# Editing a nanobody against a bacterial nucleotidyltransferase domain

Our target is a bacterial nucleotidyltransferase domain: MKATKYHLISKIQWGDSDMRVGKSKKANATCIRRSEASLDHAIRKIKESGIAPYVSGLYLYGSCARKEQDFNSDVDLLLELSPDFNTKRYRDVVILLKGSVSPSALELPDVDLKVVIGDSWKNNNMLYYKNIKMEGINVWEIH

The starting nanobody, numbered sequentially along its chain: EVQLVESGGGVVQPGGSLRLSCVASRINFSLDLMAWYRQTPGNQRDWLATIADKDRTIYADSVKGRFTVSRDNAKNTVYLQMNSLRPEDTALYYCRDLMKDYWGQGTLVTVSS

Every structure and every change in binding here is computed, not measured.

## D32N and I58V

We begin with the binder's D32, in CDR1, which forms a salt bridge with target R89 and hydrogen-bonds to Y90. In CDR2, I58 rests against target A52 and P53. With D32N and I58V, predicted affinity decreases sharply, and no reliable pose emerges. Asparagine lacks the charge to pair with R89, a plausible cause.

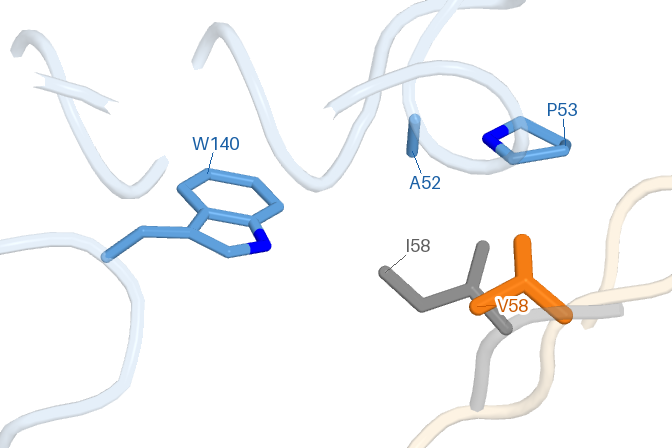
I58V near target A52, P53 and W140, with the old side chain gray, the new one orange and target residues blue. In every panel, a dashed line is a polar contact in that particular model; some don't hold up in repeat predictions, and the text doesn't count them.

## D32S, T50Y, I58T and L98R

Besides D32 and I58, this step changes T50, which touches target P53, and CDR3's L98, which touches target G50. The design ranks far worse and cannot be placed with confidence. Losing the acid again, or crowding the interface with tyrosine and arginine, could be responsible.

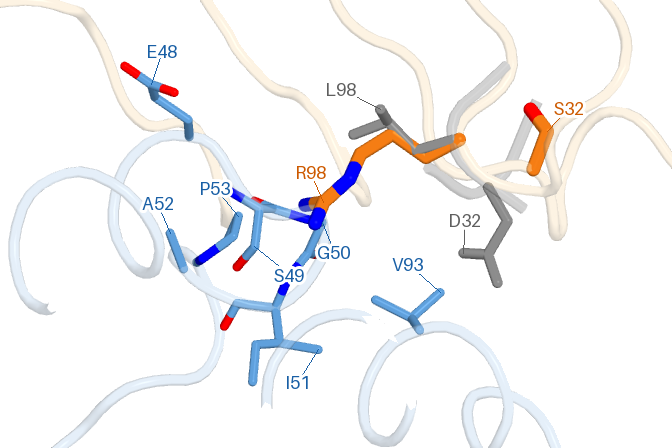
L98R and D32S, overlaid on the earlier pose, near target E48 through P53 and V93.

## L33V, D53A, R56F and L98I

L33 and L98 both meet target G50, and L33 also reaches Y90. In CDR2, D53 hydrogen-bonds to target Y54, while R56 lies across P53 and Y54 and bonds to S82 and D84. Predicted binding is reduced, and the pose is uncertain. Alanine and phenylalanine cannot reproduce those polar side-chain contacts, which may matter.

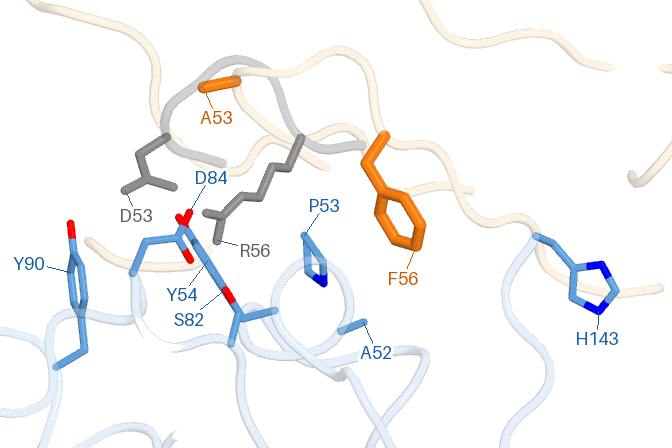
R56F and D53A near target P53, Y54, S82 and D84.

## S30T, L33I, R56L and I58F

Now we alter S30, which hydrogen-bonds to target R89, along with the contact residues L33, R56 and I58. The modelled interaction gets much weaker. Without a trustworthy pose, we can only note a suspect: R56 has again lost the charge that pairs with target D84.

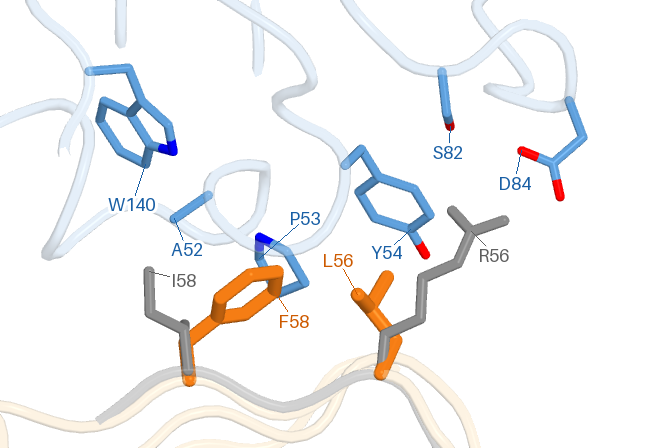
I58F and R56L, overlaid on the earlier pose, near target P53, Y54, D84 and W140.

## L33V and K100D

L33 sits against target G50 and Y90, while K100, in CDR3, has no lasting contact. Predicted affinity increases greatly, and this becomes the baseline.

Valine keeps both neighbors, and D100 makes no stable contact. Elsewhere, binder I58 gains target K47 and W140, and framework D61 forms a salt bridge with K47, although D32 loses its packing and D53 its backbone hydrogen bond. The binder may be settling differently, but we cannot credit either edit alone.

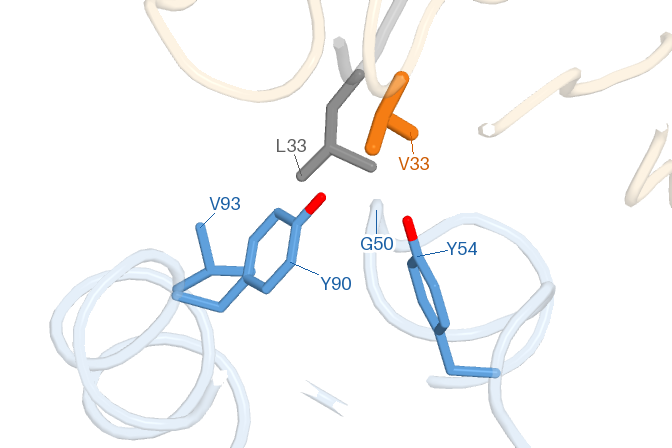
L33V near target G50, Y54, Y90 and V93.

## D32L and K54R

Both binder residues make salt bridges, D32 with target R89 and CDR2's K54 with target D84. This pair ranks worse than the baseline. Arginine keeps its bridge, but leucine has no persistent contact, so the lost charge pair is a likely contributor.

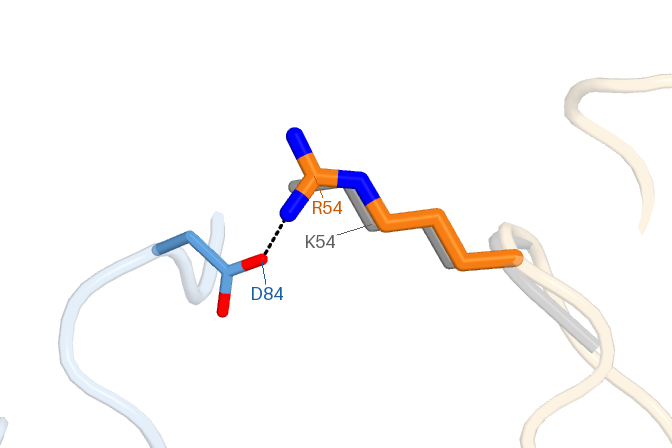
K54R beside target D84.

## L98Y and M99P

In CDR3, L98 touches target G50 and M99 touches target Y90. Here predicted binding is improved, and we carry both edits forward. Tyrosine stays against G50, while proline meets both R89 and Y90. Proline may also stiffen the loop, and a flat ring may suit the exposed backbone at glycine.

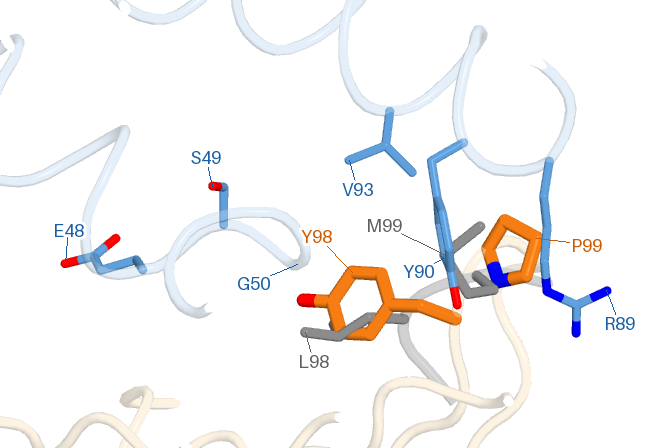
L98Y and M99P near target G50, R89 and Y90, with the old binder overlaid on the new pose.

## D53Y and K54G

Binder D53 hydrogen-bonds to target Y54 but sits near the like charge of D84, the partner of binder K54. By the model, the variant is less likely to bind. Tyrosine only grazes Y54, and glycine makes no lasting contact. Any relief from repulsion seems outweighed by two lost polar interactions.

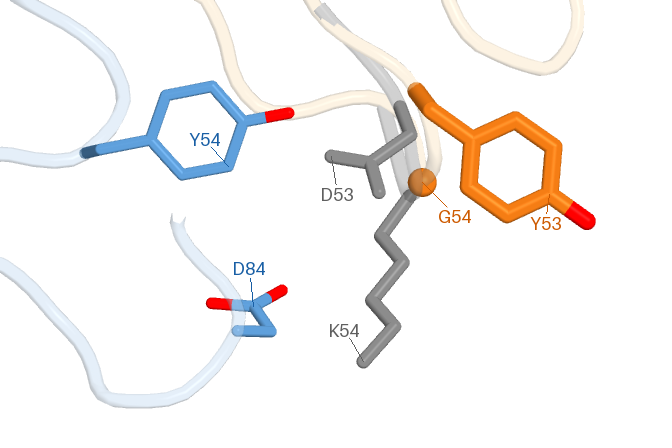
D53Y and K54G near target Y54 and D84.

## D32E, K54R, I58V and Y98F

These edits are conservative. D32 and K54 hold their salt bridges, I58 touches target K47, A52, P53 and W140, and Y98 meets target G50. Together they decrease predicted affinity.

Both bridges survive, glutamate adds a hydrogen bond to target Y90, and phenylalanine adds S49. Valine gives up K47 and W140. With gains and losses mixed, the contacts offer no clear explanation.

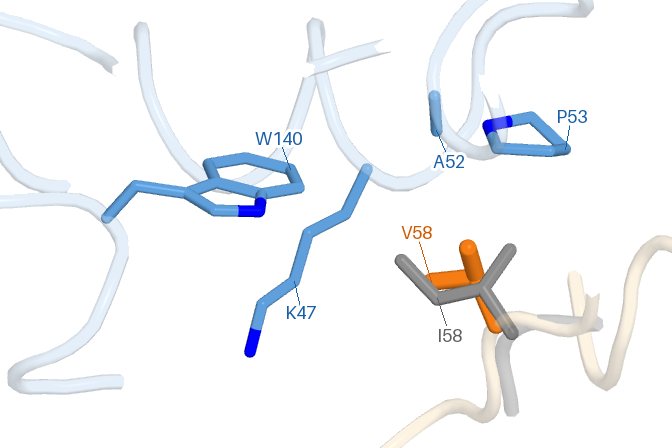
I58V near target K47, A52, P53 and W140.

## D32L and R56K

D32 pairs with target R89, and R56 covers target P53 and Y54 while pairing with D84. The modelled interaction gets far weaker. Lysine keeps those contacts, but leucine merely brushes R89 and Y90. Binder Y98 gains contacts with target E48 and S49, while Y59 loses its backbone hydrogen bond to target K47. The missing acid is again a suspect, though lysine may be an imperfect substitute.

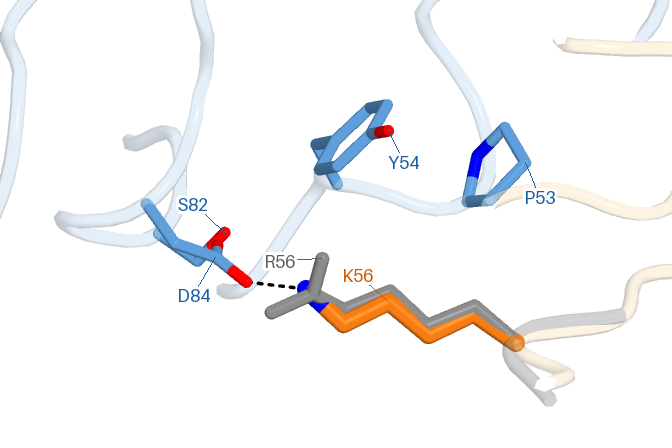
R56K near target P53, Y54, S82 and D84.

## D53Y and R56V

Both old residues touch target Y54, and R56 also engages P53 and D84. We see a large decrease in predicted affinity. Tyrosine hardly reaches Y54, valine retains only P53, and binder V33 and A52 lose contacts too. Removing a hydrogen bond and a salt bridge probably loosens this whole patch.

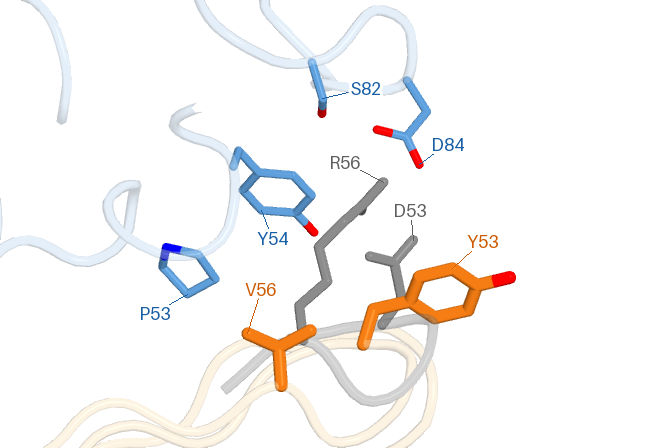
R56V and D53Y near target P53, Y54, S82 and D84.

## D53L and Y98K

This step replaces D53, hydrogen-bonded to target Y54, and Y98, resting on target G50. It ranks far worse, with no dependable pose. Leucine cannot make that hydrogen bond, and lysine may be poorly suited to a largely uncharged spot.

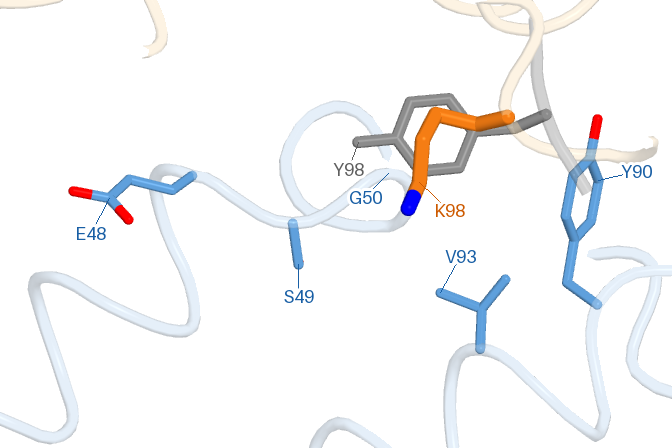
Y98K, overlaid on the earlier pose, near target E48, S49, G50, Y90 and V93.

## S30I, D32E, M34V and I58V

In CDR1, S30 and M34 have no stable target contact in the baseline, while D32 pairs with target R89. I58 spans target K47, A52, P53 and W140. The modelled interaction gets stronger, giving us a new baseline.

Glutamate keeps the bridge and hydrogen-bonds to target Y90, V58 loses only W140, and I30 and V34 stay out of contact. Binder Y98 now reaches target V93, and D100 forms a second bridge to R89, which plausibly helps. D32E and I58V also appeared in a variant that ranked worse, so the accompanying edits seem to matter.

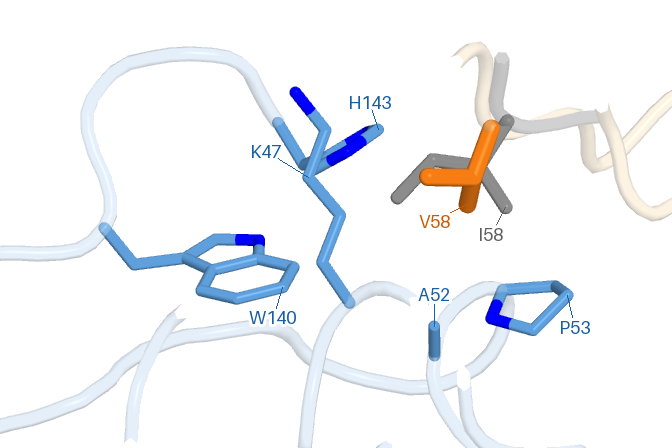
I58V near target K47, A52, P53, W140 and H143.

## V33L and K54R

V33 touches target G50 and Y90, and K54 pairs with target D84. Predicted binding is greatly reduced. Arginine keeps the bridge and leucine even adds target Y54, but binder Y98 loses V93 and D100 loses R89. The larger leucine may displace CDR3, though K54R could share the cost.

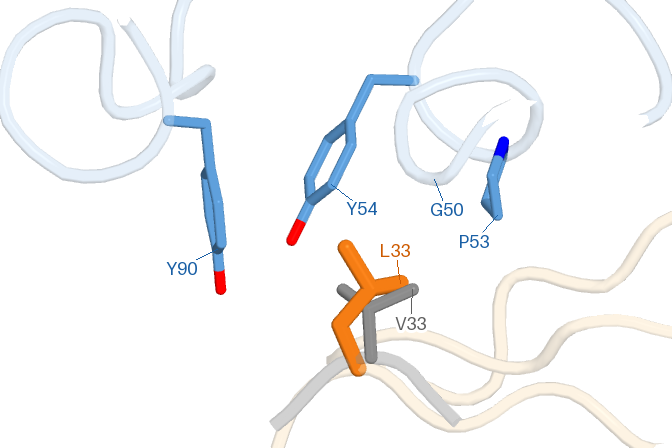
V33L near target G50, P53, Y54 and Y90.

## R56K and P99F

R56 engages target P53, Y54 and D84, while P99 lies against target R89 and Y90. The model finds this variant far less likely to bind and settles on no clear pose. Phenylalanine may be too bulky or free the loop, and lysine lacks arginine's broad, flat head.

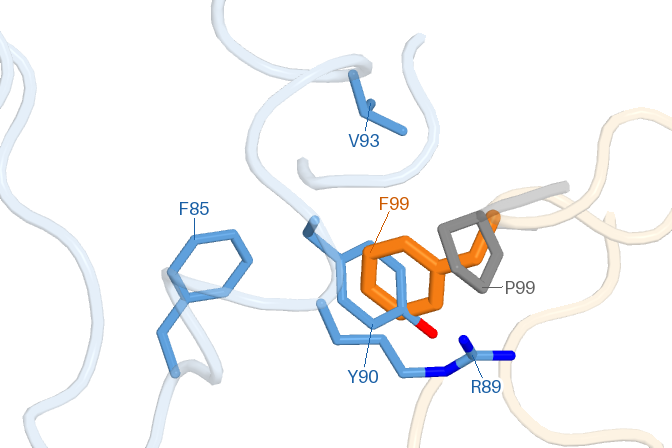
P99F, overlaid on the earlier pose, near target F85, R89, Y90 and V93.

## T50I and K54R

T50 touches target P53, and K54 pairs with target D84. The result ranks worse. Isoleucine adds target G50 and arginine keeps the bridge, but binder Y98 loses target V93. Extra bulk may nudge CDR3 aside, although the two edits cannot be separated.

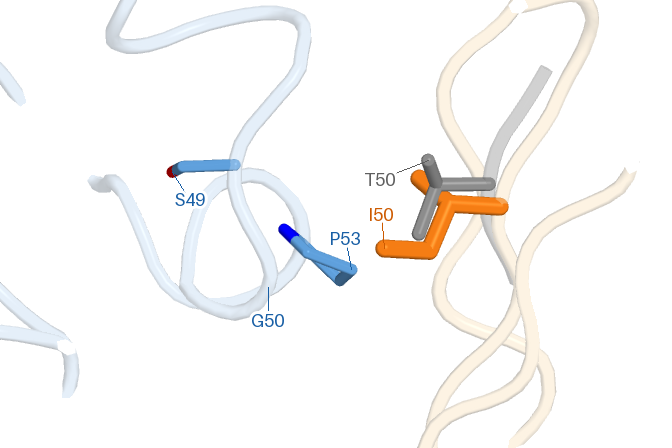
T50I near target S49, G50 and P53.

## What the predictions favor

The best design carries S30I, D32E, L33V, M34V, I58V, L98Y, M99P and K100D. It ranks far better than the start, with a confidently predicted interface: EVQLVESGGGVVQPGGSLRLSCVASRINFILEVVAWYRQTPGNQRDWLATIADKDRTVYADSVKGRFTVSRDNAKNTVYLQMNSLRPEDTALYYCRDYPDDYWGQGTLVTVSS

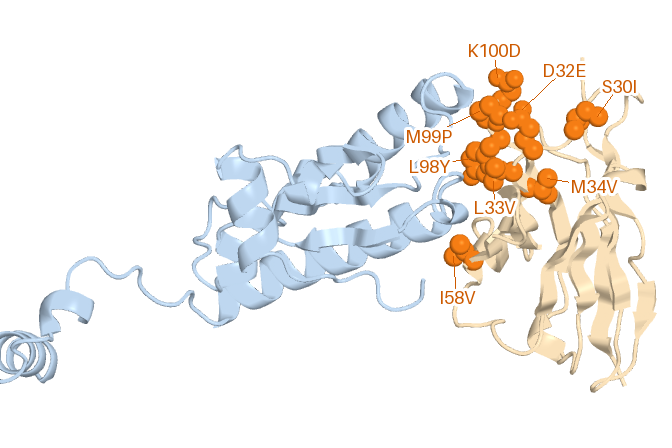
The final complex, with the target pale blue, the binder pale orange and side chains that differ from the start as orange spheres.

The predictions favor charge pairs around a closely packed center. Target R89, on a helix, takes acids at binder positions 32 and 100. Target D84, in a loop, takes K54 and R56, and target K47 takes D61.

Between them, the target's G50, A52, P53, Y54 and Y90 suit compact side chains: V33, T50, A52, V58 and P99 on the binder. Binder Y98 supplies a ring against G50 and V93, framework W47 covers K47 and E48, and D53 hydrogen-bonds to Y54.

The predictions argue against neutralizing position 32, replacing D53 or R56, and adding bulk at 33, 50 or 99. Even K54R, which keeps its salt bridge, appears only in variants that rank worse. Because edits always come in groups, these preferences remain inferences.